A single tryptophan, set in a helix, marks this site on the DUF370 domain-containing protein from Paenisporosarcina. The binder is an antibody Fv, edited stepwise by a script. All structures and binding effects here are calculated, and only experiments could confirm them.

Target: MYVVIGKLVVVKYSEILTILDFREIKDEKERDEWLQKSQTQSLVEKPRVKSLVVTPLLTYASPLSPQNIVKKINLISGSIPFK

Starting design: VH: QVQLQESGPGLVAPSQSLSITCTVSGFSLTDSVVNWVRQPPGKGLEWLGMITPNDLTAYNSALKSRLSISKDNSKSQVFLKMNSLHTDDTARYYCARQEKDQLKYWGQGTTVTVSS VL: DIVLTQSPASLSASVGETVTITCRASGNYIPLLAWYQQKQGKSPQLLVYYTTNLADGVPSRFSGSGSGTQYSLKINSLQPDDFGSYYCQHSLVPYTFGGGTKLEIK

Predicted structure:
């Protein structure tokens, strides 16, 4: 099962380890550190990032809010929890 | 069955460091995010931080400069370290396994008292 | 930054009564709202996630509701086992808890 986390980018639901609310990471140095990690793939520019979707291989900096991503996951997976 | 158990020093002097170990069973640290939460006596819950299976960490911004979370997958252990303790750090410390976005499985917690 | 304000801070009620606990979010964003129960001397337990979904094993006399900045936990026909503290939470990393509501026997 796949979930859209950006325009053309999809991830397997079962590979999502956690989702961070990037809007609640207030320290600018910490925000830059997340975006500059070698495993971070930014889907949009920093001002438009709303969430970090963490998988074993990549962290995606996504323009979708965490609430929107979780809503999509719940519609697709039903009762299946993501890992 | 999923279980978490915290082990800490009990009593610690101010200005020293706190180390707490969370030993887990019934799940693998290669598959699950583990969080740390504390509760001062008679007060509410305060999130401290988390560690992912691939060793990414996030911390409570007010405490970040004093916190470090690490783990040893082979021992099924997660570690919390907090530096520069003061009496306000007196609390019950919990580890919890994240399921979806929720802290569904909690340890019993361990009480740490910071006192001269 | 999301700040969660619970009310009341404490509340007394009798077995069989219906009570409502509220959680108000202040900040620029809508929370992903969860509720936890903590009985005296015990670890917290998840009751409600995503505003309305009951966690496994939670009796149907518990219900969550709300949207935007206003959220509620309703407990119908209180049982002796329901007394304790209740916390709302923005359930996304970095997590934020409300200040708690203590529910006591009248």
């Amino acid at each position: 099962m796949y979930v859209v986390i950006g325009k053309l980018v999809v991830v397997k639901y079962s590979e999502i380890l956690t989702i961070l609310d990037f809007r609640e990471i207030k320290d600018e140095k910490e925000r830059d550190e997340w975006l500059q990690k070698s495993q971070t793939q930014s889907l949009v520019e920093k001002p438009r990032v709303k969430s970090l979707v963490v998988t074993p291989l990549l962290t995606y900096a996504s323009p979708l809010s965490p609430q929107n991503i979780v809503k999509k996951i719940n519609l697709i997976s039903g009762s299946i929890p993501f890992k | 069955q999923v279980q978490l158990q915290e082990s800490g020093p009990g009593l610690v002097a101010p200005s020293q460091s706190l180390s707490i170990t969370c030993t887990v069973s019934g799940f693998s640290l290669t598959d699950s995010v583990v969080n740390w939460v504390r509760q001062p006596p008679g007060k509410g819950l305060e999130w401290l931080g988390m560690i992912t299976p691939n060793d990414l960490t996030a911390y409570n911004s007010a405490l970040k400069s004093r916190l470090s979370i690490s783990k040893d997958n082979s021992k099924s252990q997660v570690f919390l370290k907090m530096n520069s303790l003061h009496t306000d750090d007196t609390a019950r410390y919990y580890c919890a396994r994240q399921e979806k976005d929720q802290l569904k499985y909690w340890g019993q917690g361990t009480t740490v008292t910071v006192s001269s | 930054d999301i700040v969660l304000t619970q009310s009341p801070a404490s509340l007394s009620a009798s077995v069989g009564e219906t009570v409502t606990i509220t959680c108000r979010a202040s900040g620029n964003y809508i929370p992903l709202l969860a509720w936890y129960q903590q009985k005296q001397g015990k670890s917290p337990q998840l009751l409600v996630y995503y505003t309305t979904n009951l966690a496994d094993g939670v009796p149907s006399r518990f219900s969550g509701s709300g949207s935007g900045t206003q959220y509620s936990l309703k407990i119908n026909s209180l049982q002796p086992d329901d007394f304790g503290s209740y916390y709302c939470q923005h359930s996304l990393v970095p997590y934020t808890f409300g200040g708690g509501t203590k529910l006591e026997i009248k």

Numbering runs sequentially along each chain rather than by an antibody scheme. Binder residues are labeled heavy or light, and all others, like that tryptophan, Trp34, belong to the target. The starting design is the first running best.

Step 1 is heavy N54R + light V93W. Heavy Asn54, in CDR-H2, hydrogen-bonds to the backbone of Thr55 and Pro56, while light Val93, in CDR-L3, rests on Leu20 and pairs backbones with Asp21. The edits are predicted to weaken binding greatly and are dropped. The arginine moves to Gln39 and Leu57, and the tryptophan spreads toward Glu24 and Ile25. Those original hydrogen bonds vanish, suggesting that added bulk cannot replace them.

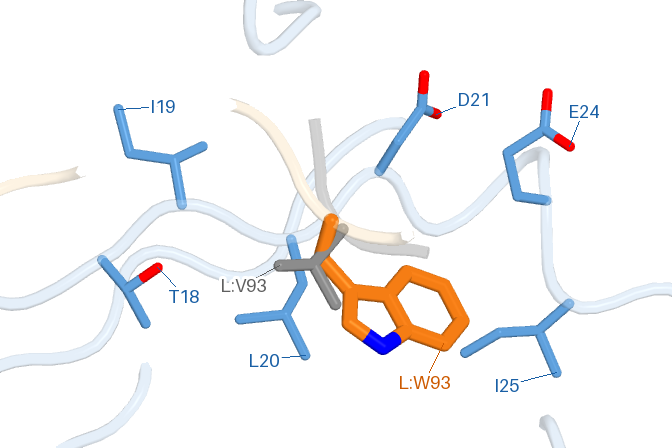
Light V93W near Leu20, Asp21, Glu24 and Ile25, with the old side chain gray, the new one orange and target residues blue. The close-ups each come from a single predicted structure, whose polar contacts are dashed; the discussion ignores those that don't recur across predictions.

Step 2, heavy N54G + K100N, changes the same asparagine and a CDR-H3 lysine lying against Pro81 and Phe82. The calculation strongly disfavors the pair. The glycine bonds to Gln39 through its backbone, and the new asparagine only grazes the target. Both side chains may be too short to maintain the earlier contacts.

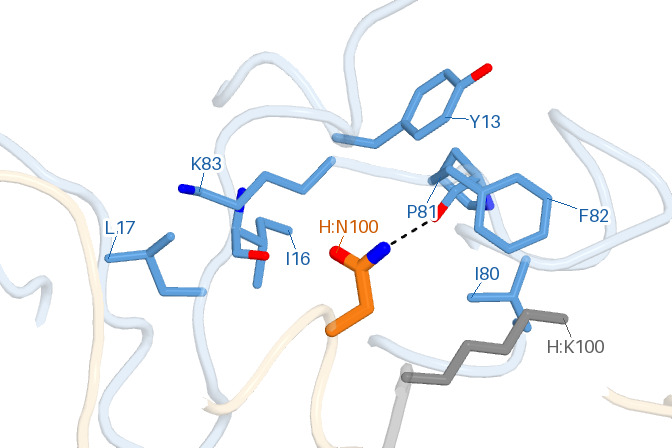
Heavy K100N with Ile16, Leu17, Pro81 and Phe82.

Step 3 tries heavy L56F + light I30S. Heavy Leu56 sits against Trp34 and Lys37, and the backbone of light Ile30, in CDR-L1, bonds to Gln67. This is predicted to be deleterious, so the starting design stays. The phenylalanine keeps both partners and adds Thr59, but the serine loses the Gln67 bond, a possible source of the cost.

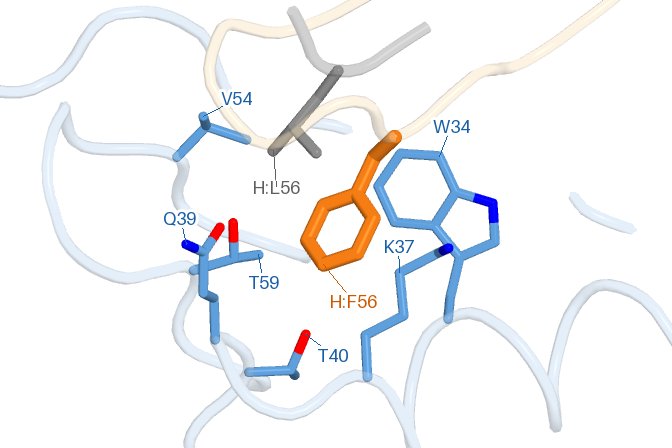
Heavy L56F beside Trp34, Lys37 and Thr59.

Step 4 combines heavy D31N + A58L + D101N with light T51V. Heavy Asp31 skims Leu17 and Lys83, heavy Ala58 skims Leu20, and heavy Asp101 skims Val70 and Phe82; light Thr51 has no steady partner. The set is predicted to strengthen binding and becomes the running best. Heavy Asn31 now meets Pro56, heavy Leu58 covers Ile25 and Glu30, and light Val51 remains out of contact. Heavy Asn101 touches Phe82 and bonds to Thr18 and the Ile19 backbone, while heavy Lys100 gains bonds to the Tyr13 and Ile16 backbones. Unlike a carboxylate, an amide can donate hydrogen bonds and is fairly cheap to bury, which may suit this strand edge, though no edit is isolated.

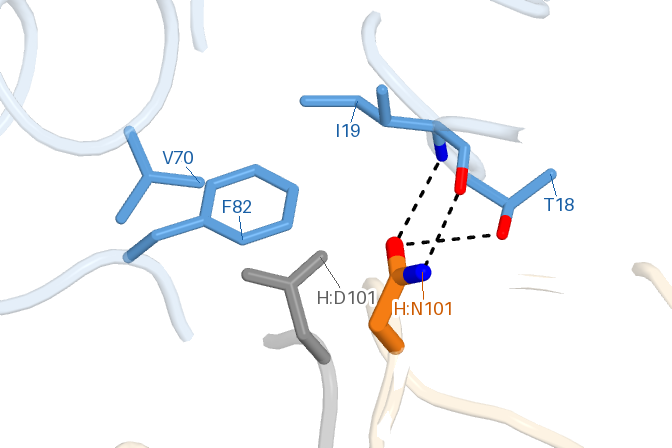
Heavy D101N among Thr18, Ile19 and Phe82.

Step 5 is heavy L58K + N101Y with light N53A + D56N. It replaces the newly placed leucine and asparagine, plus light Asn53 on Pro81 and light Asp56, which forms a salt bridge with Lys83. A large destabilization of the complex is predicted, and the edits are discarded. The pose shifts: the lysine lies on Trp34, the tyrosine meets Ile16 and Thr18 without the amide's hydrogen bonds, and both light positions disengage. Any of these losses could contribute.

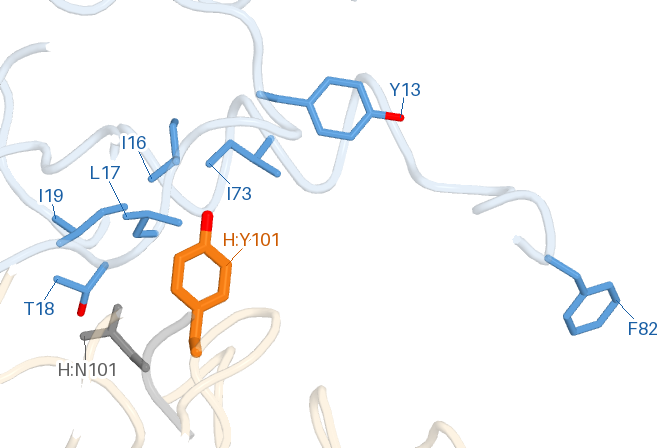
Heavy N101Y near Ile16, Thr18 and Ile19.

Step 6, light I30D + V93A, edits the residues whose backbones bond to Gln67 and Asp21. The calculation favors it, making it the running best. Both bonds survive, and the alanine still touches Leu20. Elsewhere, heavy Lys100 gains a backbone bond to Thr18, and light Tyr50 bonds to the Phe82 backbone, although some heavy-chain packing is lost. Smaller or more polar side chains may let the loops settle better, but the two effects cannot be separated.

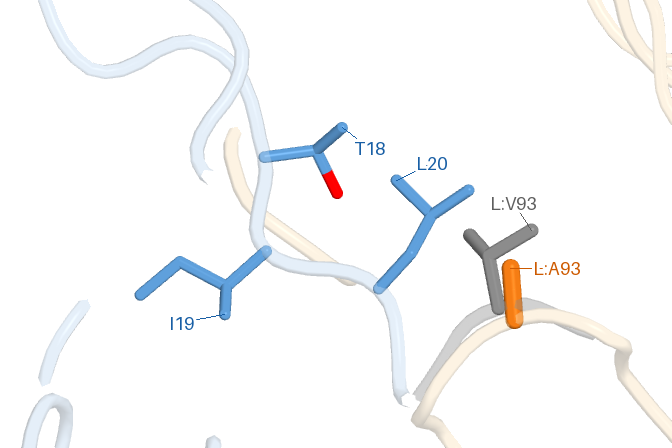
Light V93A next to Ile19 and Leu20.

Step 7 joins heavy Y59E to light Y29W + L32G + Y50I. Heavy Tyr59 bonds through its backbone to Glu30, light Tyr29 leans on Arg23, light Leu32 brushes Val70, and light Tyr50 both contacts and bonds to Phe82. Binding is predicted to weaken, leaving step 6 in place. The glutamate sits near Glu30, where repulsion is likely. The tryptophan leaves Arg23, the glycine has no steady contact, and the isoleucine touches Phe82 but has no hydroxyl to bond with.

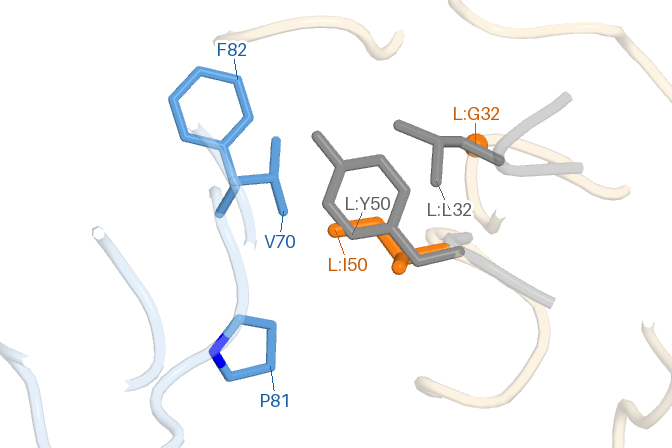
Light Y50I + L32G facing Val70, Pro81 and Phe82.

Step 8 makes heavy S32K + V33I with light N53S + P94R. Heavy Ser32 grazes Leu17 and heavy Val33 rests on it; light Asn53 meets Pro81, and light Pro94 meets Glu24 and Ile25. The set is predicted to be neutral and is not adopted. The lysine and serine keep their predecessors' contacts, the isoleucine adds Thr18, and the arginine trades packing for a bond to the Glu24 backbone. Losses elsewhere, including the Glu30 bond, may offset the gains.

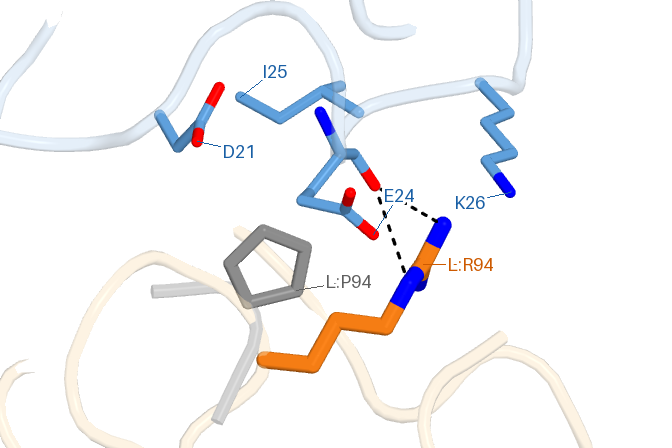
Light P94R beside Glu24 and Ile25.

Step 9 is heavy K100R + light Y29M. The tyrosine contacts Arg23, while the lysine lies against Tyr13, Phe82 and Lys83 and bonds to Tyr13, Ile16, Leu17 and Thr18. The pair is predicted to be strongly deleterious and is dropped. The arginine keeps the Leu17 backbone pairing but loses the other bonds, and the methionine finds no steady partner. Positive charge alone seems insufficient here, perhaps because the broad guanidinium fits the backbone carbonyls poorly.

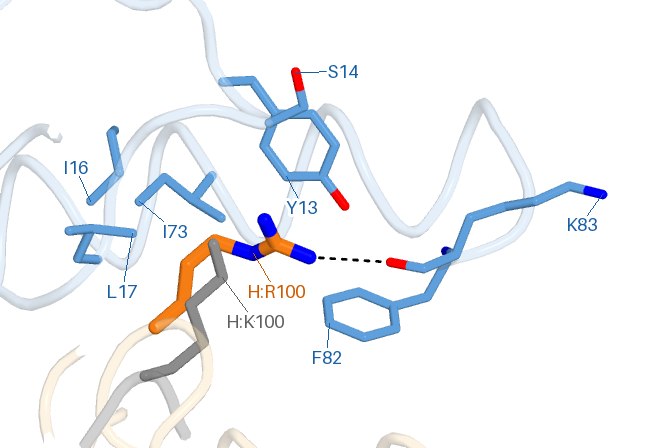
Heavy K100R among Tyr13, Ile16, Leu17 and Phe82.

Step 10 tests heavy L58K with light L32W + Y49W + A93N. Heavy Leu58 touches Ile25, light Leu32 brushes Val70, framework residue light Tyr49 covers Pro81 and Lys83, and light Ala93 holds Leu20 and Asp21. The calculation disfavors the set, and step 6 stands. Yet the lysine forms a salt bridge with Glu30, the tryptophans add Pro66 and Phe82, and the asparagine bonds to the Asp21 backbone. These contacts do not explain the result, though the loss of CDR-H2 bonds to Glu30, Trp34 and Leu57 might.

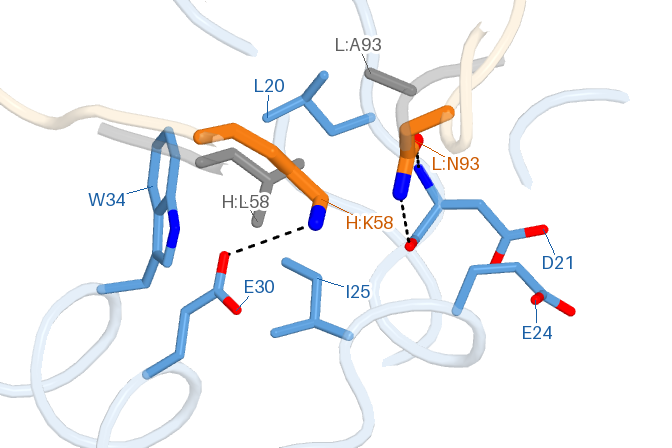
Light A93N + heavy L58K with Leu20, Asp21, Ile25 and Glu30.

Step 11, heavy T52R + light Y95F, replaces a threonine nestled against Trp34 and Val54 and a tyrosine that just reaches Thr18. It is predicted to destabilize the complex severely and is set aside. The model cannot place the antibody reliably, so new contacts are unknown. A long, charged arginine may not fit that hydrophobic spot.

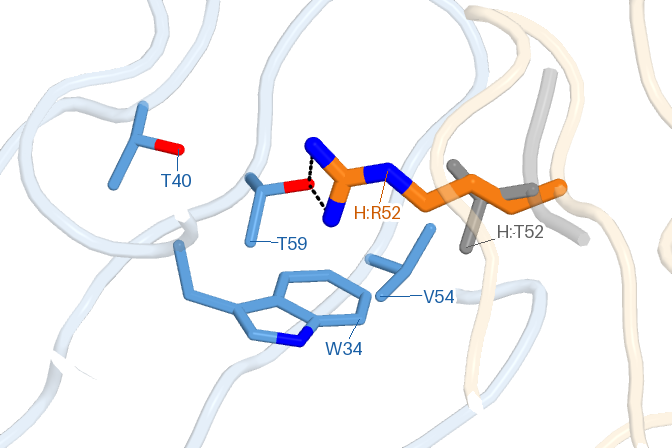
Heavy T52R near Trp34 and Val54.

Step 12 is heavy S32N + light L32N, at positions in faint contact with Leu17 and Val70 respectively. Weaker binding is predicted, and neither edit is kept. The heavy asparagine has no steady contact, while the light one meets Val70, which offers its amide no side-chain bonding partner. Contacts with Pro56, Lys83 and Arg23 also lapse, so the cost may be indirect.

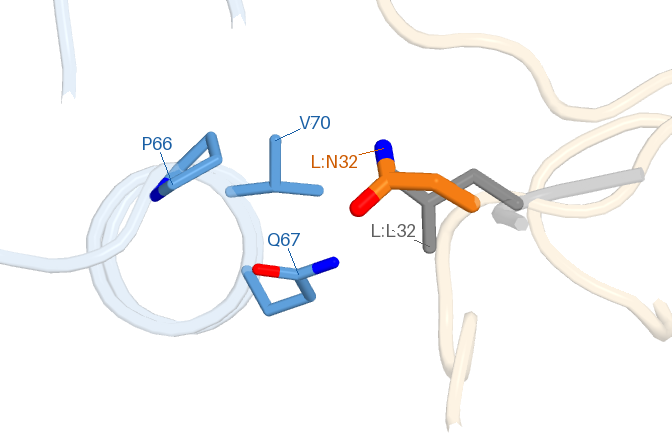
Light L32N by Pro66, Gln67 and Val70.

Step 13 combines heavy L56F + Q98E + K100Q with light L92S. Heavy Leu56 lies on Trp34 and Lys37, heavy Gln98 bonds to Thr18, heavy Lys100 grips the backbone around Tyr13 and Ile16, and light Leu92 touches Pro66. The predicted effect is neutral, so the running best is unchanged. The phenylalanine adds Gln39 and Thr59, the glutamate retains Thr18, and the serine bonds to the Ile19 and Asp21 backbones. The glutamine preserves the Tyr13, Ile16 and Leu17 bonds, suggesting that reach and hydrogen-bond geometry matter more there than charge.

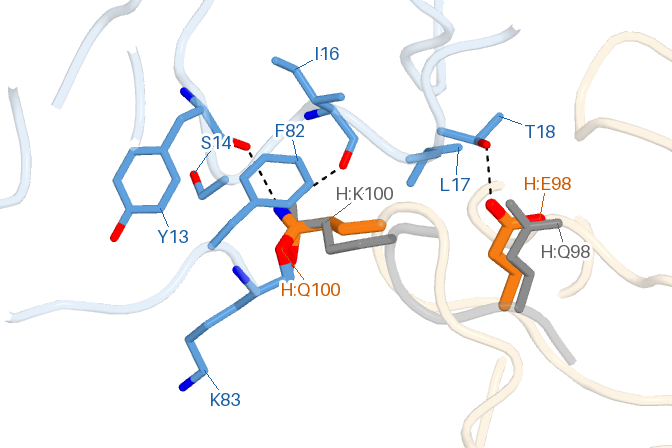
Heavy K100Q + Q98E with Tyr13, Ile16, Leu17 and Thr18.

Step 14, heavy N31D + light A93H, changes the asparagine on Pro56 and the alanine at Leu20 and Asp21. It is predicted to be deleterious and is not carried forward. The aspartate still touches Pro56, but the histidine turns toward Glu24 and Ile25 and gives up the Asp21 pairing. As with tryptophan in step 1, a ring may be too large here.

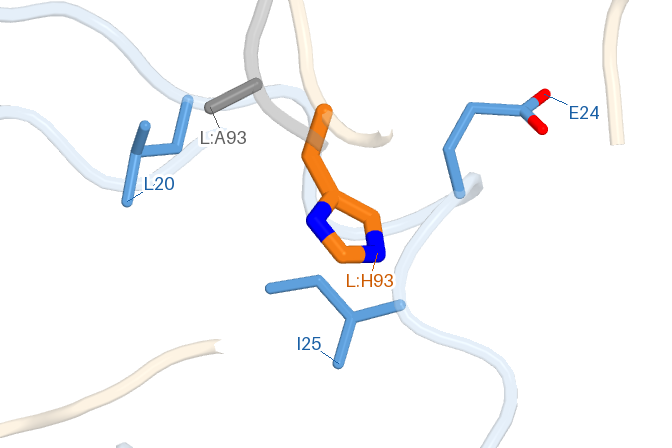
Light A93H near Leu20, Glu24 and Ile25.

Step 15 is heavy M50N + K100S, replacing a methionine on Leu20 and the lysine bonded to Tyr13 and Ile16. The calculation disfavors the pair, and it is dropped. The pose shifts, the asparagine loses Leu20, and the serine bonds to Phe82 and Lys83 instead, probably too short to span its former partners. Heavy Thr52 also leaves Trp34 and Val54.

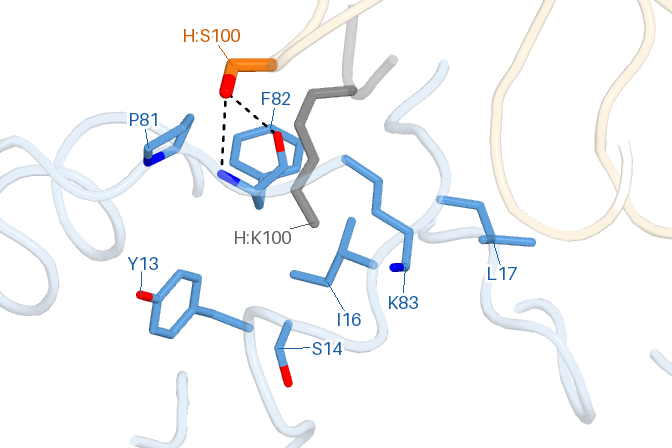
Heavy K100S with Tyr13, Ile16, Phe82 and Lys83.

The best design overall comes from step 6 and carries heavy D31N + A58L + D101N with light I30D + T51V + V93A. It is predicted to bind far more strongly than the starting design, with a confidently modeled interface.

Final design: VH: QVQLQESGPGLVAPSQSLSITCTVSGFSLTNSVVNWVRQPPGKGLEWLGMITPNDLTLYNSALKSRLSISKDNSKSQVFLKMNSLHTDDTARYYCARQEKNQLKYWGQGTTVTVSS VL: DIVLTQSPASLSASVGETVTITCRASGNYDPLLAWYQQKQGKSPQLLVYYVTNLADGVPSRFSGSGSGTQYSLKINSLQPDDFGSYYCQHSLAPYTFGGGTKLEIK

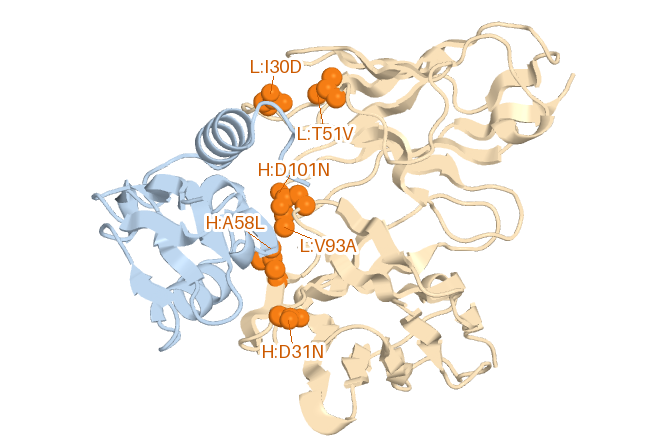
The whole final complex, with the target pale blue, the binder pale orange and side chains that differ from the start as orange spheres.

For this target, the predictions favor hydrogen bonds to exposed backbone from Tyr13 to Asp21, though every inference rests on grouped edits. Heavy 100 suits a long, slender donor, lysine or perhaps glutamine, with asparagine at heavy 101 and a Thr18 partner at heavy 98. Light 93 suits a small residue that preserves the Asp21 pairing. Around Trp34, the calculation favors compact threonine at heavy 52, asparagine at heavy 54 and a hydrophobic side chain at heavy 56, with heavy Met50 and Leu58 covering Leu20 and Ile25. Light Tyr29 and Tyr50 engage Arg23 and Phe82. Disfavored designs include those with rings at light 93, arginine or short side chains at heavy 100, arginine at heavy 52 or 54, or an acid facing Glu30. Extra contacts bring no predicted benefit when they come at the price of the backbone hydrogen bonds.